# Swapping side chains on a minibinder for a TetR/AcrR regulator

The target was a TetR/AcrR family transcriptional regulator C-terminal domain-containing protein from Actinoplanes.

Target sequence: MLSHRDGARLITSARRAPGALHGFEEELAAMVTLGFTPAQALHTIMTIGDYTNGFVLQEQATIGPPTEAEEKALPHLPTLLAALAESNGYRDPDEAFHHGIRVLVAGTRSLLGLR

Starting binder: SDFGLFDMTREELREAIRALKDIGSEEGADRILGFLIQQFYVMYGERLEAIANSDASVKEKLDRAEELLEEIPDSLFERRREAMRALMRIND

Predicted complex (target, then binder):
């Protein structure tokens, strides 16, 4: 029986099914043709994938009307009110996702030495 | 490189699964299940691995994969595709 605690999770969050590792290898190889080292490709794919998954999970958890506590607190939260006024309206998830993707891409470009 | 699976909509994936069921392709089933595991592990990983690692026939595995595909939110498909497209344009 394989132990999965000694670091296997860092690589084998890549999946155990037969086809998953081959598909992951193809993605890594494609990233390398774009100029990534294999390690950079691995970290980048995992980072952007984790962000996307986390974003969708959080988006689903915030569906629904404001709670009574939220409604009572909001008028006393001037920075939050200012942020909502400055954005494209009240809680625009597309704008928020695009912001995060732009940050990740800009950081990735910096690590690759691109201008 | 082949980014075809990453560009596929739910409808296109559904049609691919159905075609693979008609053919009975074990290799195709492994590839589709591997793709779904890779992309949706956080939310669907236990169920996808149970399907992939079962003793079920190719057709049964693909039936269950199709059922699970219909449970995945459209927003996850859309955001995943957007993220990968942005990454593929890294040199732009």
């Amino acid at each position: 029986m394989l132990s999965h605690r000694d670091g296997a999770r860092l690589i084998t969050s890549a999946r155990r099914a037969p086809g998953a590792l081959h598909g992951f290898e193809e993605e890594l190889a494609a990233m390398v043709t774009l100029g990534f080292t294999p390690a950079q490709a691995l970290h980048t794919i995992m980072t952007i994938g984790d962000y996307t998954n986390g974003f969708v999970l959080q988006e689903q958890a915030t569906i629904g009307p404001p709670t009574e506590a939220e409604e009572k607190a909001l008028p006393h939260l001037p920075t939050l009110l200012a942020a909502l006024a400055e954005s494209n309206g009240y809680r625009d998830p597309d704008e928020a996702f695009h912001h995060g993707i732009r940050v990740l891409v800009a950081g990735t470009r910096s690590l690759l030495g691109l201008r | 490189s082949d980014f075809g699976l990453f560009d596929m909509t739910r409808e296109e994936l559904r049609e691919a699964i159905r075609a693979l069921k008609d053919i009975g392709s074990e290799e195709g089933a492994d590839r589709i299940l591997g793709f779904l595991i890779q992309q949706f592990y956080v939310m669907y990983g236990e169920r996808l691995e149970a399907i992939a690692n079962s003793d079920a026939s190719v057709k049964e595995k693909l039936d269950r994969a199709e059922e699970l595909l219909e449970e995945i939110p459209d927003s996850l498909f859309e955001r995943r595709r957007e993220a990968m497209r942005a990454l593929m344009r890294i040199n732009d």

All structures were computed, as was every verdict on whether a change helped binding; nothing was measured.

## Helix 5 and the two ends of the binder

The first mutant was p.Gln39Tyr + p.Ala83His + p.Asn91Val. Binder Gln39 had hydrogen-bonded to target Glu27, Asn91 had bonded to the backbone of target Leu34, and Ala83 had grazed target Ile48, Thr52, Phe97 and Ile101. Predicted binding went down. The complex could not be modelled reliably, but lost hydrogen bonds or a crowded histidine might have been responsible.

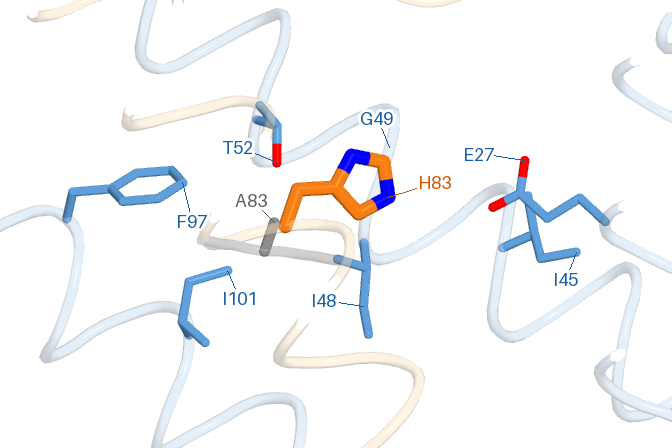
The p.Ala83His swap near target Ile48, Thr52, Phe97 and Ile101, with the old side chain gray, the new one orange and target residues blue. Only one of the repeated predictions is pictured each time, with dashes for its possible hydrogen bonds; the text counts only contacts that most of the models share.

Next, p.Asp2Phe replaced a loop residue with no lasting hold on the target. With this swap, the complex was expected to be about as stable as before. The ring found no partner either, although binder Glu49 now met target Arg16. The starting design remained the current lead.

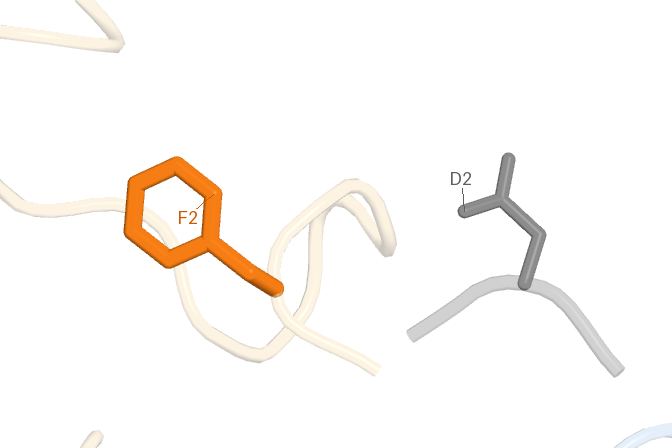
The p.Asp2Phe swap, with the old binder overlaid on the new pose and no target residue near enough to draw.

In p.Arg31Asn + p.Arg79Asn + p.Ile90Thr, binder Arg31 gave up a salt bridge to target Glu26. Arg79 had bridged target Glu59 and Asp94 while lying against Phe55, Val56 and Phe97, and Ile90 had nestled among target Phe36, Val105, Thr108 and Arg109. This mutant was predicted to engage far less strongly than the current lead, and no trustworthy pose emerged. Small polar residues probably could replace neither the charges nor the greasy contact.

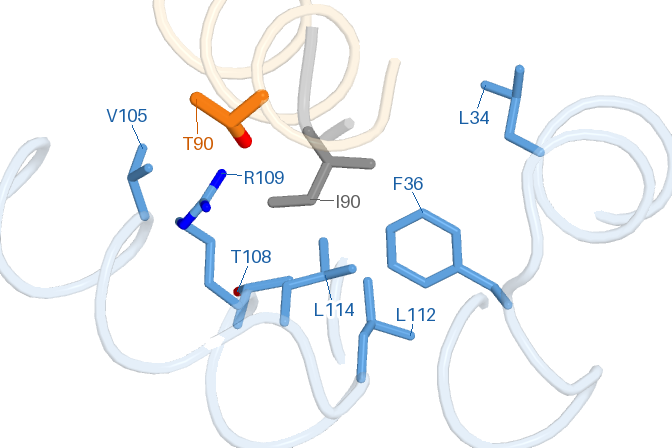
The p.Ile90Thr swap amid target Phe36, Val105, Thr108 and Arg109.

The mutant p.Ala83Val + p.Ala86Phe + p.Asp92Ile changed light contacts: Ala83 by target Ile48 and Phe97, Ala86 by target Ile101 and Val105, and Asp92 by target Arg109. Computed binding fell steeply, leaving the placement uncertain. The alanines may have sat where helix 5 had no room for more bulk.

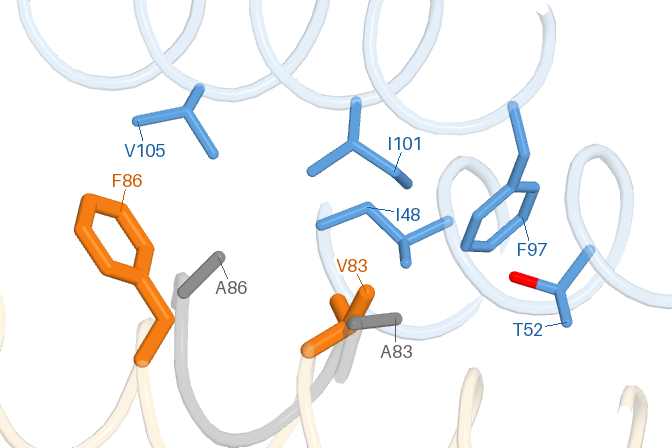
The p.Ala83Val and p.Ala86Phe swaps facing target Ile48, Phe97, Ile101 and Val105.

Then came p.Arg79Met + p.Glu82Ile + p.Ile90Gln. Besides Arg79's salt bridges and Ile90's hydrophobic seat, this altered Glu82, which had touched target Phe97 and hydrogen-bonded to His98. The resulting complex was predicted to be much less stable and had no dependable structure. Putting grease by charged partners and an amide among nonpolar ones plausibly mismatched both sites.

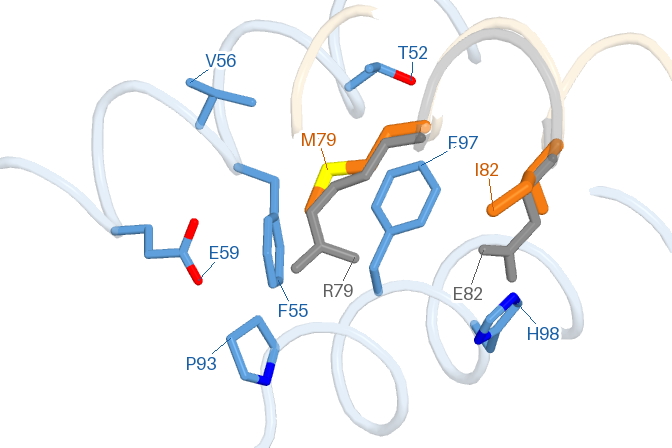
The p.Arg79Met and p.Glu82Ile swaps near target Glu59, Phe97 and His98.

The swaps p.Arg31Ile + p.Ser75Arg + p.Ile90Trp replaced the arginine paired with target Glu26, a serine skimming target Val56 and Glu59, and the isoleucine beside target Phe36. Modelled engagement was weaker than the current lead's. Yet Arg75 bridged target Glu59 and Asp94, Trp90 extended to target Leu112 and Leu114, and Ile31 met target Gly19. Contacts shifted elsewhere, including losses from binder Phe3, Gln38 and Glu82, so the added bulk may have nudged the whole binder out of position.

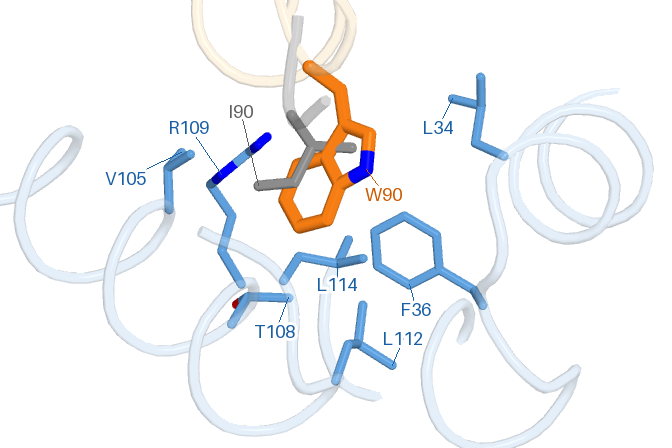
The p.Ile90Trp swap among target Phe36, Val105, Leu112 and Leu114.

## Helix 2 and the edges of the interface

In p.Arg31Tyr + p.Met43Gln + p.Ala56Leu, the binder's Glu26-facing arginine changed again, along with Met43, which had rested on target Val56 and Leu57, and Ala56, which lacked a regular partner. Predicted binding held roughly level. Tyr31 leaned against target Glu26 and hydrogen-bonded to it, apparently standing in for the salt bridge. Gln43 only brushed target Leu57, and Leu56 stayed unengaged. None was kept.

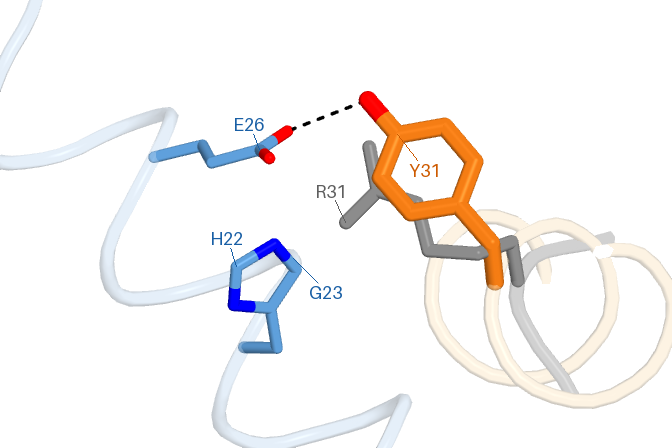
The p.Arg31Tyr swap beside target His22, Gly23 and Glu26.

The single swap p.Asp92Glu lengthened the binder's terminal residue, which had grazed target Arg109. The complex was expected to be about equally stable. Glutamate kept the same charge and the same faint contact, and was not adopted.

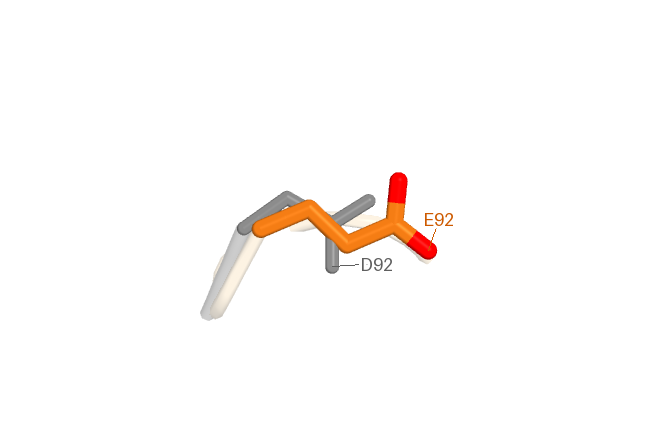
The p.Asp92Glu swap, with no target residue in drawing range.

With p.Pro73Leu, the binder exchanged a loop proline that had just reached target Gln60. This variant was predicted to hold the target far more weakly, and could not be placed with confidence. So slight a contact hardly explained that; proline's rigid ring may have set up the approach to helix 5.

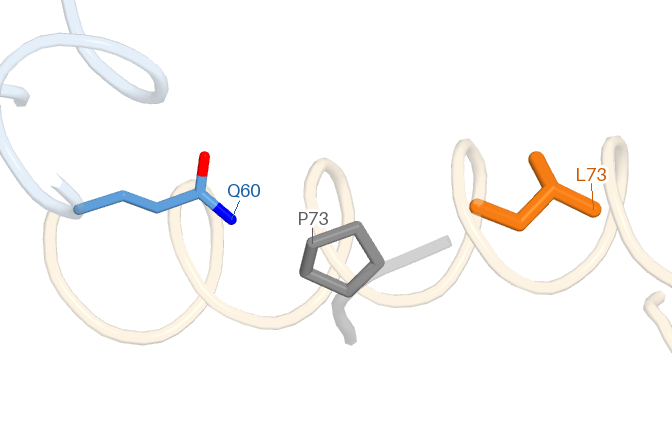
The p.Pro73Leu swap near target Gln60, overlaid on the earlier design's pose.

Nearby, p.Ser75Ala trimmed a serine lying loosely by target Val56 and Glu59. Computed binding showed no real movement. Alanine skimmed the same residues, suggesting that the hydroxyl had added little. The current lead stood.

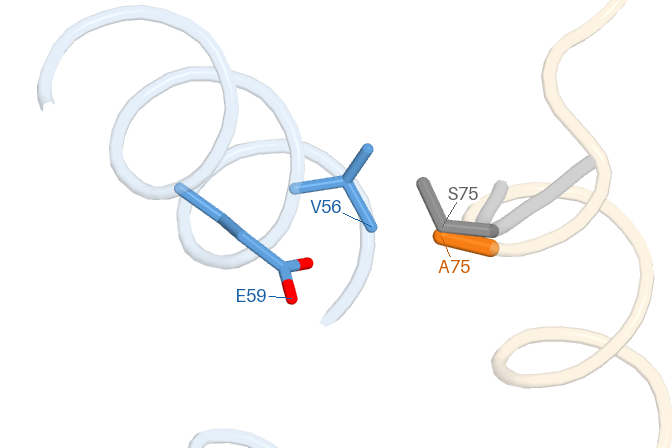
The p.Ser75Ala swap next to target Val56 and Glu59.

The mutant p.Phe3Trp + p.Arg31Tyr + p.Pro73Ile altered the binder's contacts with target Ala30, Glu26 and Gln60, respectively. Its complex was predicted to be much less stable, with no convincing arrangement. Because Tyr31 had been tolerated and another Pro73 swap had not, the proline was the likeliest cause, though Trp3 could have contributed.

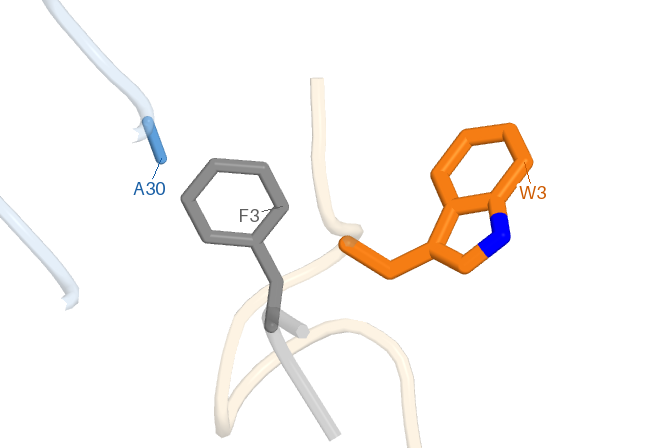
The p.Phe3Trp swap near target Ala30, overlaid on the earlier design's pose.

## Around target Glu27 and Asn53

Next was p.Gln39Lys + p.Arg80Met + p.Asn91Arg. Gln39 had hydrogen-bonded to target Glu27, Arg80 had scarcely met target Thr52, and Asn91 had bonded to the backbone of target Leu34. The mutant was predicted to engage more strongly and became the current lead. Lys39 formed a salt bridge with target Glu27 and a backbone hydrogen bond with Asn53. Met80 settled against target Gly49 and Thr52, while Arg91 kept the backbone bond and lay along target Leu34 and Leu114. Each swap seemed to suit its surroundings, but none was tested alone.

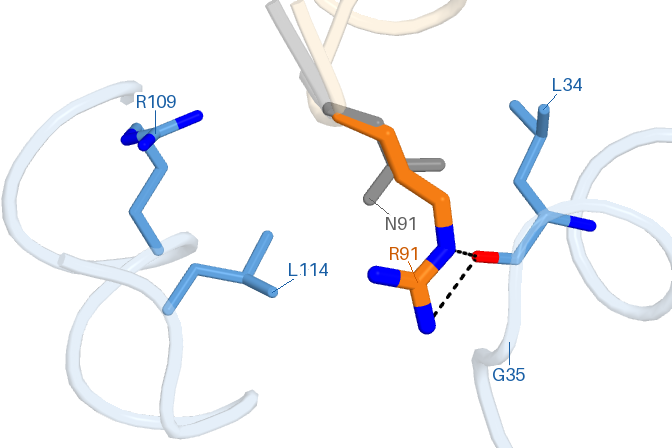
The p.Asn91Arg swap by target Leu34, Gly35, Arg109 and Leu114.

On that background, p.Tyr41Pro replaced a loop tyrosine that had no consistent target contact. Predicted binding rose, making this the current lead. Pro41 only grazed target Arg16 and Asn53, so the benefit may have come from stiffening the loop after helix 2.

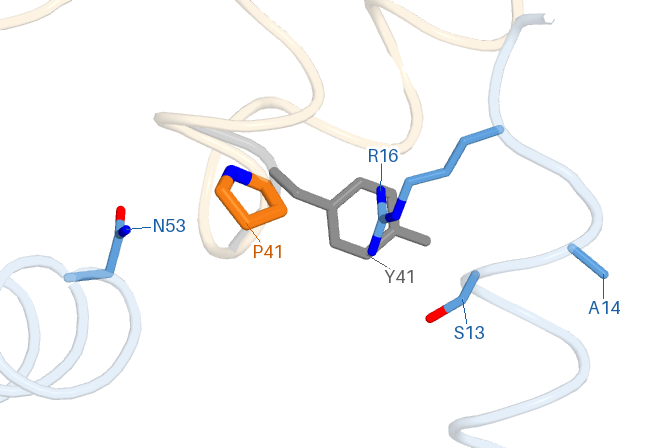
The p.Tyr41Pro swap near target Ser13, Arg16 and Asn53.

In p.Asp2Phe + p.Phe6Ser + p.Arg31Tyr, Asp2 had been unpartnered, Phe6 by now only brushed target Glu27, and Arg31 still paired with target Glu26. The complex was expected to be more stable, and all three swaps joined the current lead. Ser6 hydrogen-bonded to target Glu27, Tyr31 covered target Gly23 and Glu26 and bonded to the latter, and Phe2 skimmed target Ala30. Binder Met88 lost touch with target Leu34. Offering Glu27 a hydroxyl in place of a ring plausibly helped, but Ser6 was never isolated.

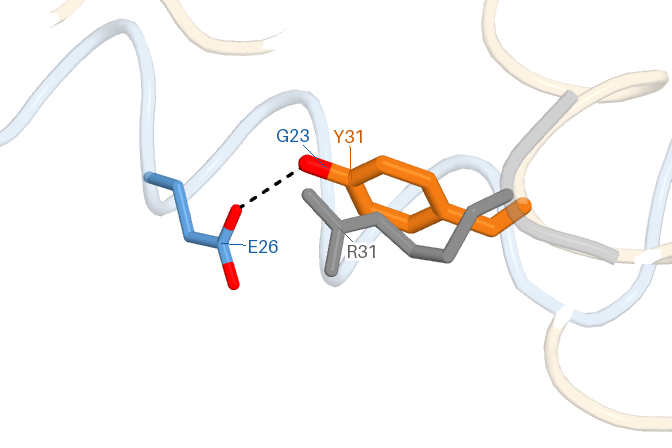
The p.Arg31Tyr swap against target Gly23 and Glu26.

## The binder's loops and helices 3 and 5

The mutant p.Val42Asn + p.Arg79Tyr + p.Arg91Pro changed a valine resting on target Asn53, the arginine bridging target Glu59 and Asp94, and the arginine bonded to target Leu34. It was predicted to engage far less strongly than the current lead. Tyr79 kept the aromatic neighbours and hydrogen-bonded to target Asp94, but made no salt bridges. Pro91 touched target Leu34 and Phe36 without the backbone bond, Asn42 retained only a faint contact, and binder Leu87 and Ile90 loosened. Nonpolar contact apparently could not replace the lost polar links.

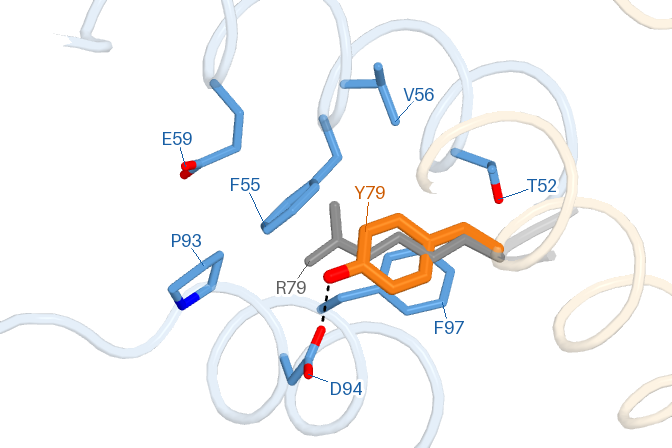
The p.Arg79Tyr swap among target Phe55, Glu59, Asp94 and Phe97.

In p.Phe40Leu + p.Leu48Arg + p.Ile90Gln, Phe40 had lightly touched target Asn53, Leu48 had no regular target partner, and Ile90 had filled the patch spanning target Leu34, Phe36, Val105 and Leu112. Computed binding dropped sharply, and the pose was unresolved. Glutamine probably suited that patch poorly, though the other swaps might have disturbed the binder's fold.

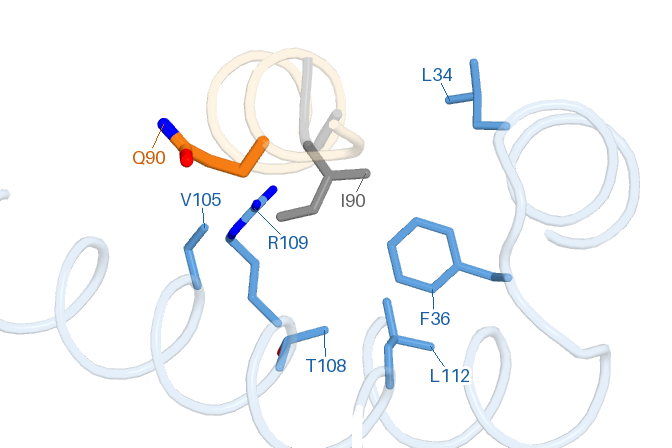
The p.Ile90Gln swap amid target Leu34, Phe36, Val105 and Leu112.

The swap p.Glu49Ala shortened a helix 3 glutamate lying against target Arg16. The complex was expected to be about as stable as before. That contact vanished, as did a backbone bond between binder Asp92 and target Arg109, so both seemed dispensable. The swap was not kept.

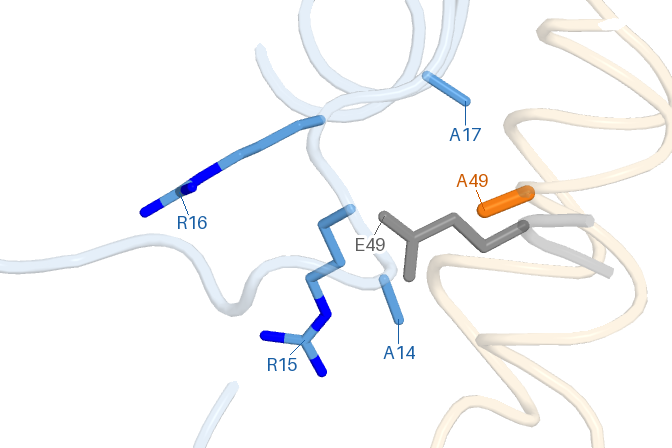
The p.Glu49Ala swap near target Ala14, Arg15, Arg16 and Ala17.

## The whole interface

The best design carried p.Asp2Phe + p.Phe6Ser + p.Arg31Tyr + p.Gln39Lys + p.Tyr41Pro + p.Arg80Met + p.Asn91Arg. It was predicted to bind far better than the starting design, with a confidently modelled interface.

Its sequence: SFFGLSDMTREELREAIRALKDIGSEEGADYILGFLIQKFPVMYGERLEAIANSDASVKEKLDRAEELLEEIPDSLFERMREAMRALMRIRD

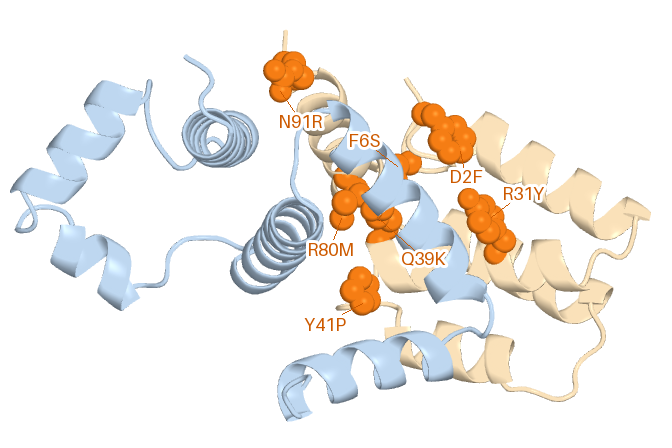
The final complex, with the target pale blue, the binder pale orange and side chains that differ from the start as orange spheres.

The predictions favored a binder whose helix 5 laid nonpolar side chains along the target: Met80 over target Gly49 and Thr52, Leu87 on target Thr44 and Ile48, and small alanines at 83 and 86. Just beyond, Ile90 fitted the patch around target Phe36 and Val105, and Arg91 bonded to target Leu34's backbone.

The target's acidic residues appeared to want positive charges or hydrogen-bond donors: binder Arg79 for Glu59 and Asp94, Lys39 and Ser6 for Glu27, and Tyr31 for Glu26. Prolines at binder positions 41 and 73 were favored despite minimal contact, while positions 49, 75 and 92 tolerated modest changes.

The clearest thing to avoid was leucine in place of Pro73. Mutants that removed Arg79, enlarged Ala83 or made Ile90 polar or bulkier also fared worse in the predictions, though always with other swaps that could share the blame.